# Side-chain edits in a minibinder against a Kordiimonas sulfotransferase

## The starting design

The starting design was a helical minibinder of 92 residues, modelled against a sulfotransferase from Kordiimonas.

Target sequence: MAVKLYLHIGYPKCGSTTIQEALHINRMALRKLGYGVCDGDLDLMNAKSSHEFPVGFFRKQYDAVRAGKAVDLEPAFAKLAKSASREKLKAVVISAENLGAAWAPSALACAQQYFDCKFISYFRRQDDWLVSSWAQWQFKSGESLQAYLTRRMRSAQRGVYKNALAAYLAEFPREKISLRFLSRAHLKDGDLATDFWREIGLSQPDLQPVQSKNISFSAPLATVLKESPYLFRDAHDNKLTSFIDAHHQYRGKVKKDPLTVAQRREILEKFQAENRWIEETFFTEGELGNWRALPETDGAQDAPQIHNKDSSNLRGLSEALNLNLAVLRSLREDVDKIKRSLGLK

Starting binder sequence: SDSEDAEFFFDQIEKLENAKEEDVKEISEEMKERLNELKKRNSDKEILKIVAILFRIADEIPSSSPNKRMWLLDLAEDDTFLLLELLNKKER

Predicted complex (target, then binder):
Amino acid sequence: MAVKLYLHIGYPKCGSTTIQEALHINRMALRKLGYGVCDGDLDLMNAKSSHEFPVGFFRKQYDAVRAGKAVDLEPAFAKLAKSASREKLKAVVISAENLGAAWAPSALACAQQYFDCKFISYFRRQDDWLVSSWAQWQFKSGESLQAYLTRRMRSAQRGVYKNALAAYLAEFPREKISLRFLSRAHLKDGDLATDFWREIGLSQPDLQPVQSKNISFSAPLATVLKESPYLFRDAHDNKLTSFIDAHHQYRGKVKKDPLTVAQRREILEKFQAENRWIEETFFTEGELGNWRALPETDGAQDAPQIHNKDSSNLRGLSEALNLNLAVLRSLREDVDKIKRSLGLK
Amino acid sequence: SDSEDAEFFFDQIEKLENAKEEDVKEISEEMKERLNELKKRNSDKEILKIVAILFRIADEIPSSSPNKRMWLLDLAEDDTFLLLELLNKKER
């Protein structure tokens, strides 16, 4: 009889932006299907709710835990359960990728008193995950990919996912935990949002689609952005990167995979114990196919090239110029709208 | 240097992850000693807050079960990345 609680717990860098956008744009259509989406305060979203998910709410709990303080989430879940009952909902959905960590399951255990819980997590191969994690860390630190990999490979025994997943298995029955491989070949219809709808019990719903967010920049453009910190008010200013993401044709071409096949093989060898454990614990034999396979060589991508500093600089400047022109066009369009609203044609 | 401090803590986390039970206390004490040295050199509130968190974690590790220790090492790694970010910002 308990209302279903679907918790999308992560993993970081494993599609949370796409899932949260899909949940937000469809929040009212989901409500008509009996599904309530939680906002940043663990309240039910309505038509006026902003795009705020409870990542910050759970960050406060994480901060308490790392300071050695007790965390009690029972009042929040009790309140949410009352709201769900009053609204006669079938289900409630929480999405916060920082729940994909070992601290979280003990804090979430009390939810079982109020809900029938299902935990949903997406994972990537560690070679792909480390590239994505490094790309974000690089903007803060300037650290090279190789230095970052060396540092992260130190924790291969704990894995990227295993410590968190084992903590969930200690608190919740295995059947309450769904682990999905984030790959076009394994996602339902090759689409993350579609896969997520099925994981929360919705087959082929009539919901608005969303494109997967991809924040990769070409190496020249990334270099220009890194060397131009004045474009950002502070570390949290995402206006420019959001503009670039919305106008993906100006991101520049991602020229090549930042890792060689040999580097990817080394990473996967370091994490092979974790990957065997994942296969054995969450999947049937053969279900993932040869998901860890790599080609024997880098293939027909770029041959090694002698660095041409002047050519790389010119490409970066061209990409930065094109971005500037796009911003100027957007500003002109906004000014034109303002003029029309004022009758100033 | 301040980047050498963060590197030391990454090394200690790796050592603790792989340590024999009999060695855990000594490694934790070395970590606490370095945290005390860093505390003496800094007045920045955010850095001191992270130093205090790392000290508490290091202090708890020797008495923790193997499963809880892995969780504490995840926390320590996260805070060491944050410390590295803060220390690099200060040196700028």

Binder helix 4 supplied most of the interface, running from target Val65, Ala102 and Trp103, past Arg158 and Arg152, to Trp137. Helix 1 presented acidic side chains to target Arg151, Arg154 and Arg158, while helix 3 rested against target residues 66 to 68.

Every structure and binding effect described here was predicted by computation, and none was measured. Each variant was built on, and compared with, the best design so far, called the incumbent.

## Arg56Met/Glu77Gln

Binder Arg56, in helix 3, hydrogen-bonded to the backbone of target Arg66 and lay against Ala67 and Gly68; Glu77, in helix 4, formed salt bridges with target Arg152 and Arg158. Per the model, Arg56Met/Glu77Gln probably lowered affinity sharply. Met56 touched only Ala67, and Gln77 merely hydrogen-bonded to Arg158. Either loss of polar pairing could have been responsible.

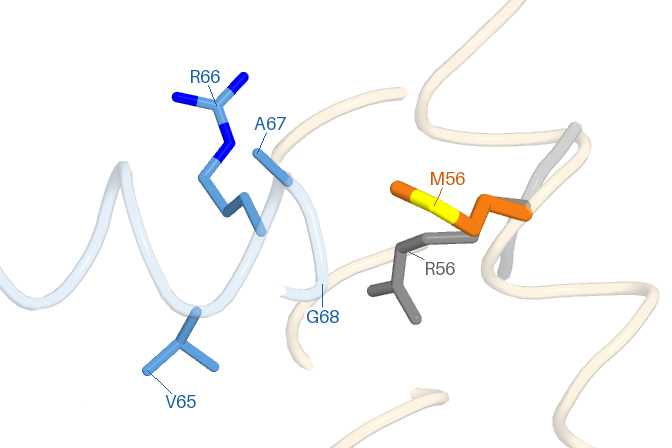
Arg56Met beside target residues Val65 to Gly68, with the old side chain gray, the new one orange and the target blue. Here and below, any dashes link polar atoms that lie close in one sampled model; the description keeps to bonds found in a majority of the models.

## Glu77Asp/Leu84Ala

This variant shortened Glu77, the partner of target Arg152 and Arg158, and Leu84, which leaned on target Trp137 from helix 4. Predicted binding deteriorated. Asp77 reached only Arg158, and Ala84 had no lasting contact, suggesting that reach mattered at one or both positions.

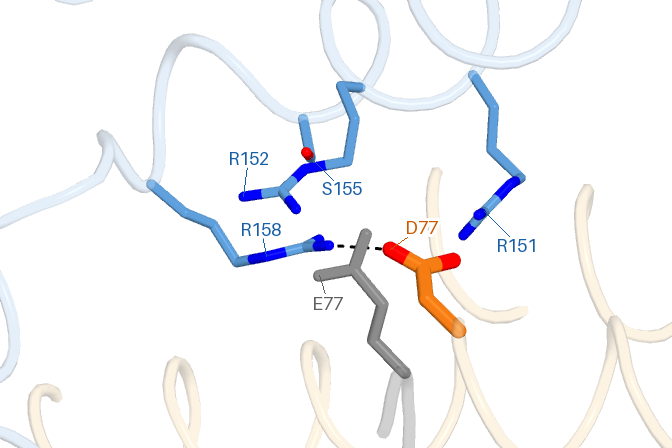
Glu77Asp with target Arg152, Ser155 and Arg158.

## Phe10Thr

Binder Phe10, in helix 1, rested on target Arg151. With Phe10Thr, modelled binding came out far weaker than for the incumbent. Thr10 touched Arg154 instead, and binder Glu7 lost its salt bridge to Arg151. The flat ring may have held that arginine in place, as a small branched side chain could not.

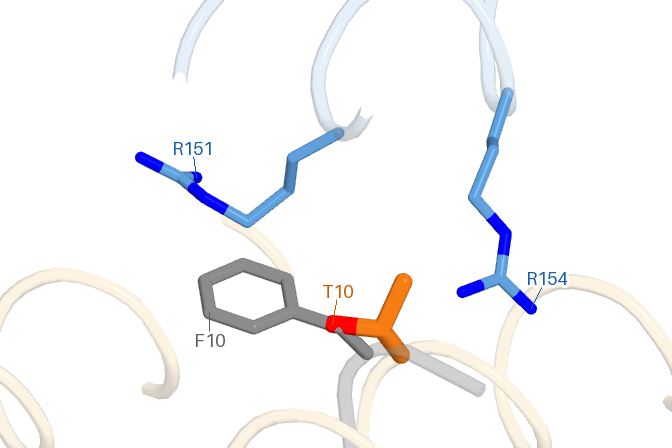
Phe10Thr with target Arg151 and Arg154.

## Phe81Trp

Binder Phe81, in helix 4, sat among target Trp137, Tyr148, Arg151 and Arg152. Predicted affinity following Phe81Trp turned out higher, and this variant became the incumbent. Trp81 kept the same neighbours, while binder Leu75 slipped off target Arg66. An indole can stack against aromatic rings and arginines, but the contacts alone did not explain the gain.

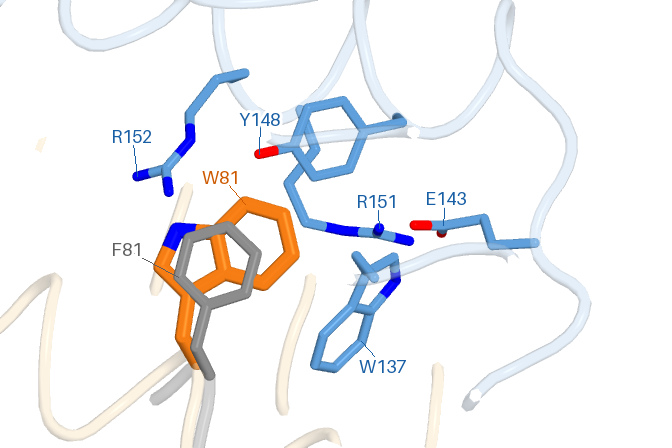
Phe81Trp among target Trp137, Tyr148, Arg151 and Arg152.

## Arg56Asn

Arg56Asn replaced the binder arginine that reached the backbone of target Arg66 and covered Ala67 and Gly68. According to the model, it probably reduced affinity. Asn56 made no persistent contact with the target; although able to donate hydrogen bonds, it was presumably too short to span the gap.

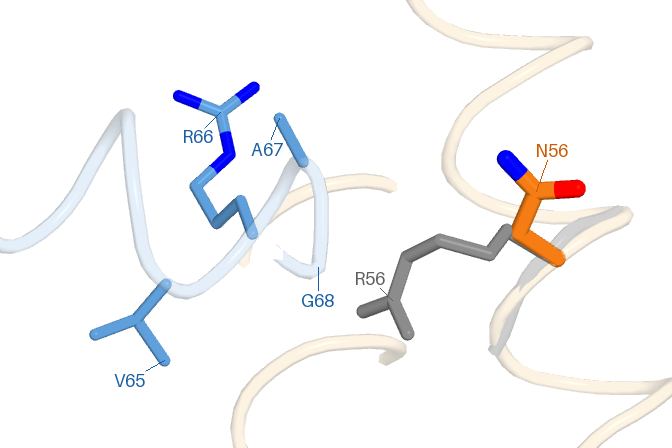
Arg56Asn near target Arg66, Ala67 and Gly68.

## Leu73Gln/Asp79Leu

In binder helix 4, Leu73 lay against target Arg158, and Asp79 paired with target Arg66. For the Leu73Gln/Asp79Leu variant, predicted binding deteriorated severely, and the binder could not be placed reliably. Loss of either the nonpolar contact or the salt bridge might have accounted for this.

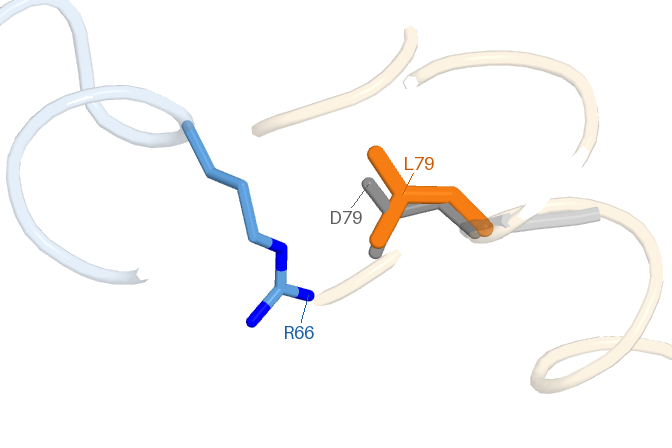
Asp79Leu near target Arg66, overlaid on the incumbent's pose.

## Asp79Glu/Trp81Tyr

These edits lengthened Asp79, the partner of target Arg66, and exchanged the ring that Trp81 set among target Trp137, Tyr148, Arg151 and Arg152. Computed binding came out much weaker than for the incumbent. Glu79 retained the salt bridge, but Tyr81 missed Tyr148, and binder Leu84 lost a contact with Arg151. These modest shifts did not clearly explain so large a drop.

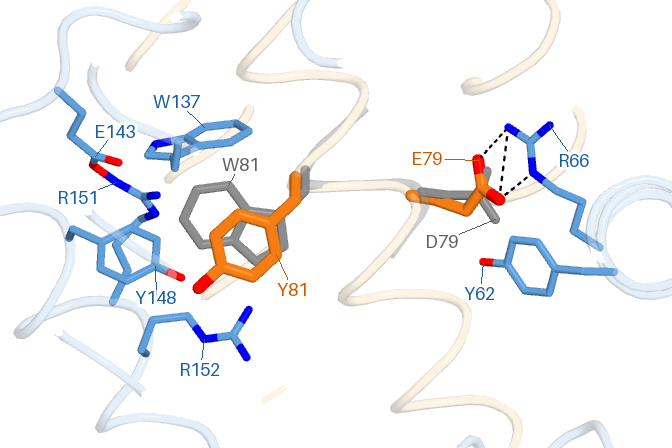
Asp79Glu/Trp81Tyr with target Arg66, Trp137, Tyr148, Arg151 and Arg152.

## Asn18Gln/Glu77Pro

In the incumbent, Asn18 of helix 1 hydrogen-bonded to target Gln157, and Glu77 bridged target Arg152 and Arg158. Predicted affinity following Asn18Gln/Glu77Pro turned out far lower, with no dependable binding arrangement. Proline was the likelier cause, since it removed the charge and tends to break helices, but it was not tested alone.

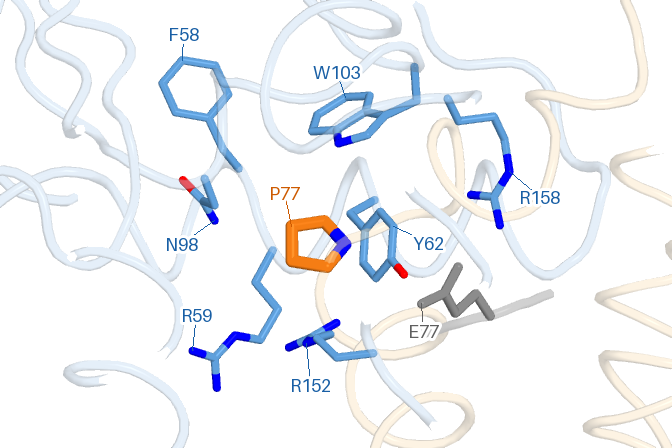
Glu77Pro with target Tyr62, Arg152 and Arg158, overlaid on the incumbent's pose.

## Glu17Asp/Trp71Met

Binder Glu17, in helix 1, touched target Gln157 and engaged Arg158 through both charge and a backbone hydrogen bond; Trp71, in helix 4, lay on target Val65, Ala102 and Trp103. Per the model, Glu17Asp/Trp71Met probably boosted affinity, and both edits joined Phe81Trp in the incumbent.

Asp17 kept the Arg158 salt bridge and hydrogen-bonded through its own backbone to Gln157, while Met71 covered the same nonpolar patch. Binder Arg56 gained a hydrogen bond to the target Val65 backbone, Glu77 gained one to Ser155, and Leu75 returned to Arg66. The smaller side chains may have let the binder seat more closely, though neither could be credited separately.

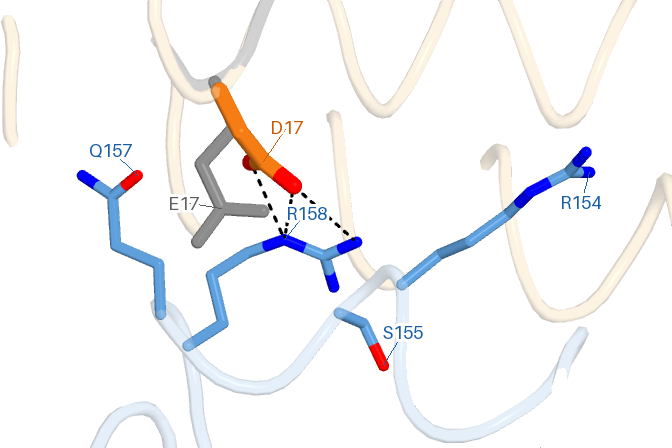
Glu17Asp with target Gln157 and Arg158.

## Asp74Glu/Glu85Pro

In binder helix 4, Asp74 paired with target Arg158 and hydrogen-bonded to Asn163; Glu85 lay on target Trp137 and paired with Lys140. For Asp74Glu/Glu85Pro, modelled binding deteriorated greatly, leaving the binder's position uncertain. The longer acid may have fitted poorly, or proline may have distorted the helix.

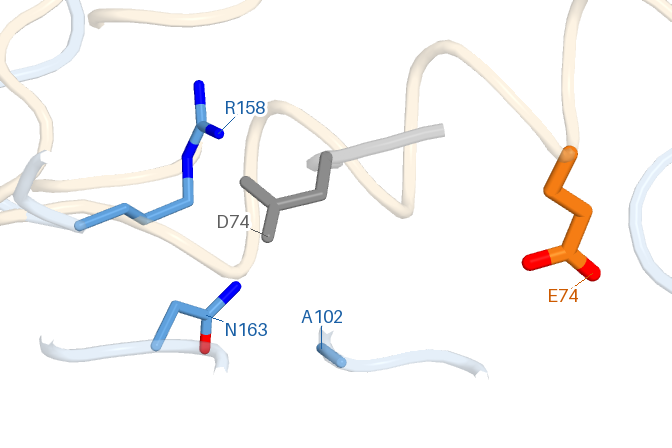
Asp74Glu with target Arg158 and Asn163, overlaid on the incumbent's pose.

## Asp79Ala

This edit removed the binder carboxylate that paired with target Arg66. With Asp79Ala, predicted binding came out far weaker, and no trustworthy complex emerged. Because alanine suits helices, the lost carboxylate was the probable cause. Yet the Glu79 variant had kept the charge and also fared poorly, so geometry might have mattered too.

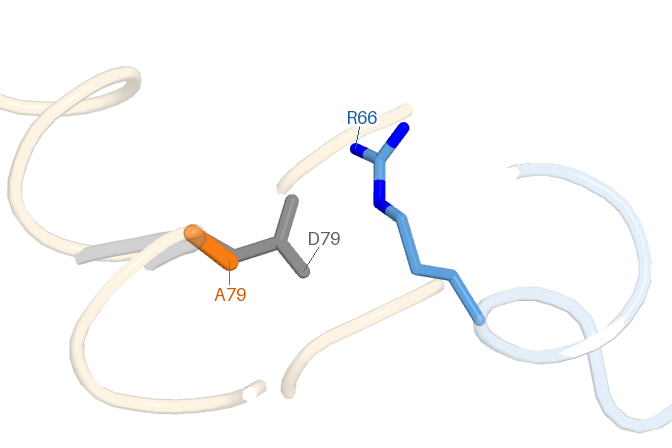
Asp79Ala near target Arg66, overlaid on the incumbent's pose.

## Leu82Glu/Asn88Arg

In binder helix 4, Leu82 only grazed target Arg66, and Asn88 had no regular partner. Computed affinity following Leu82Glu/Asn88Arg turned out essentially unchanged, and the incumbent stood. Glu82 paired with Arg66 and Arg88 with target Glu143. However, Arg88 also approached target Arg151, and binder Lys49 neared Arg66, so repulsion may have offset the new salt bridges.

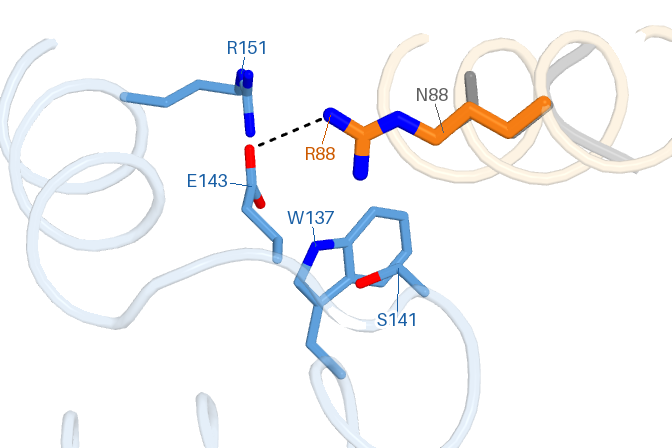
Asn88Arg with target Glu143 and Arg151.

## Glu85Gln

Glu85Gln neutralised the binder side chain that touched target Trp137 and paired with Lys140. Per the model, it probably did not alter affinity appreciably, and it was not retained. Gln85 stayed on Trp137 without the salt bridge, which therefore seemed dispensable.

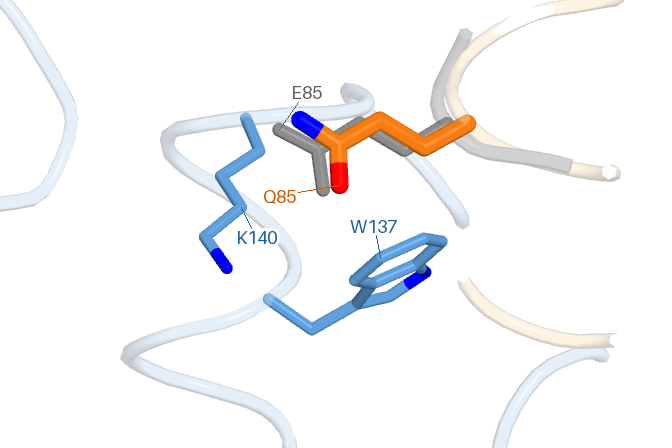
Glu85Gln with target Trp137 and Lys140.

## Glu7Asp/Glu85Pro

Binder Glu7, in helix 1, formed salt bridges with target Arg151 and Arg154, while Glu85 met target Trp137 and Lys140. For Glu7Asp/Glu85Pro, predicted binding deteriorated steeply, with no credible placement of the binder. Proline at 85 had now appeared in both this and the Asp74Glu variant, which pointed to helix disruption without clearing either companion edit.

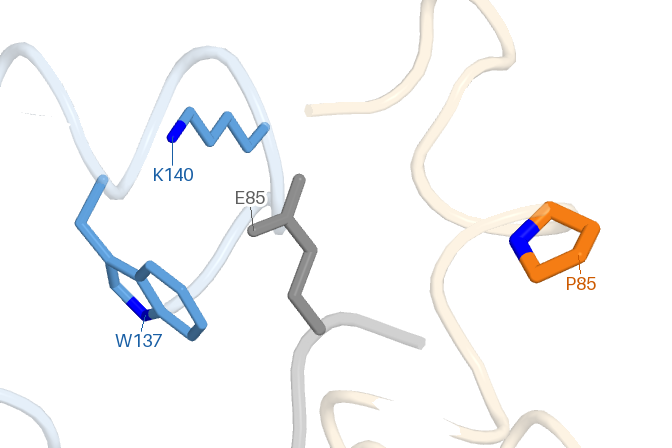
Glu85Pro with target Trp137 and Lys140, overlaid on the incumbent's pose.

## Trp81Val

Trp81Val removed the binder ring lodged among target Trp137, Tyr148, Arg151 and Arg152. Modelled binding came out about equal to that of the incumbent, which kept its tryptophan. Val81 touched only Arg151, binder Leu84 left Trp137 and Arg151, and Glu7 lost its Arg151 salt bridge. The contacts did not explain this tolerance, which argued against crediting the earlier Phe81Trp gain simply to bulk.

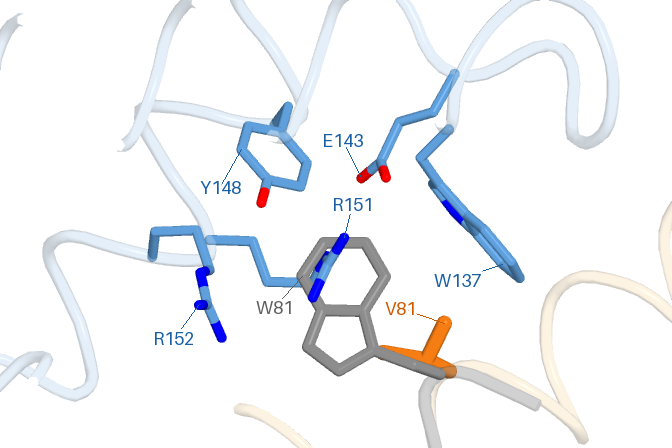
Trp81Val among target Trp137, Tyr148, Arg151 and Arg152.

## Leu75Ile/Asn88Arg

Binder Leu75, in helix 4, rested against target Tyr62 and Arg66, whereas Asn88 lacked a stable contact. Predicted affinity following Leu75Ile/Asn88Arg turned out much the same, and neither edit was kept. Ile75 preserved the nonpolar contacts. Arg88 again paired with target Glu143 close to Arg151, where attraction and repulsion perhaps cancelled.

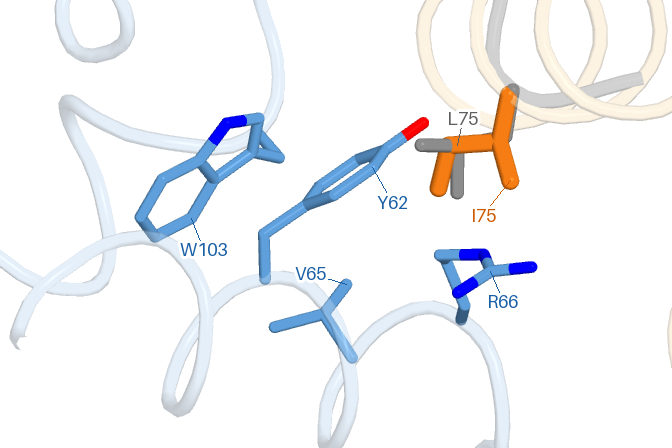
Leu75Ile with target Tyr62 and Arg66.

## Glu29Asp/Asn67Gln

Neither binder Glu29, in helix 2, nor Asn67, in helix 4, consistently touched the target. Per the model, Glu29Asp/Asn67Gln probably left affinity about where it was, and the incumbent remained. Asp29 still had no steady partner and Gln67 merely brushed target Ala167 and Ala170, consistent with conservative changes outside the main interface.

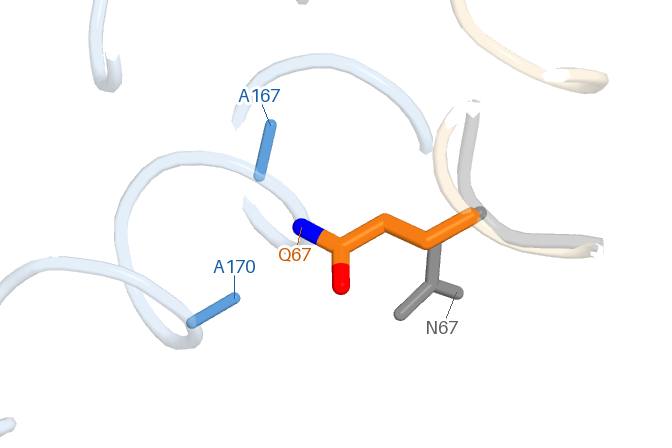
Asn67Gln near target Ala167 and Ala170.

## The final design

The best design overall carried Glu17Asp/Trp71Met/Phe81Trp. Its interface was modelled with confidence, and its predicted binding was far stronger than that of the starting design.

Final binder sequence: SDSEDAEFFFDQIEKLDNAKEEDVKEISEEMKERLNELKKRNSDKEILKIVAILFRIADEIPSSSPNKRMMLLDLAEDDTWLLLELLNKKER

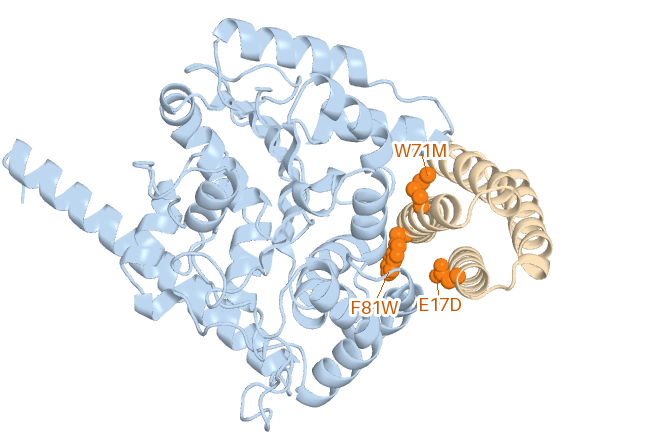
The final complex, with the target pale blue, the binder pale orange and the changed side chains as orange spheres.

## What the predictions favored

The predictions favored acidic side chains facing the target's arginines, supported by nonpolar packing. The clearest requirements, each from a single edit, were binder Asp79 against target Arg66, the Phe10 ring on target Arg151, and a long hydrogen-bond donor, Arg56, reaching the target backbone at Val65 and Arg66. Glu77 between target Arg152 and Arg158, Asp74 and Leu73 at Arg158, Glu7 at Arg151 and Arg154, and Leu84 on Trp137 also appeared worth preserving, although they were only edited in combination.

Binder Asp17 at target Arg158 and Met71 on the Val65, Ala102 and Trp103 patch were favored as a pair. At binder position 81, tryptophan was preferred to phenylalanine, yet valine did about as well. Position 75 appeared to accept leucine or isoleucine, and position 85 glutamate or glutamine.

Extra salt bridges from binder positions 82 and 88 brought no predicted gain. The changes to avoid were proline in helix 4, short replacements for Phe10 or Arg56, and removal of the acid at 77 or 79.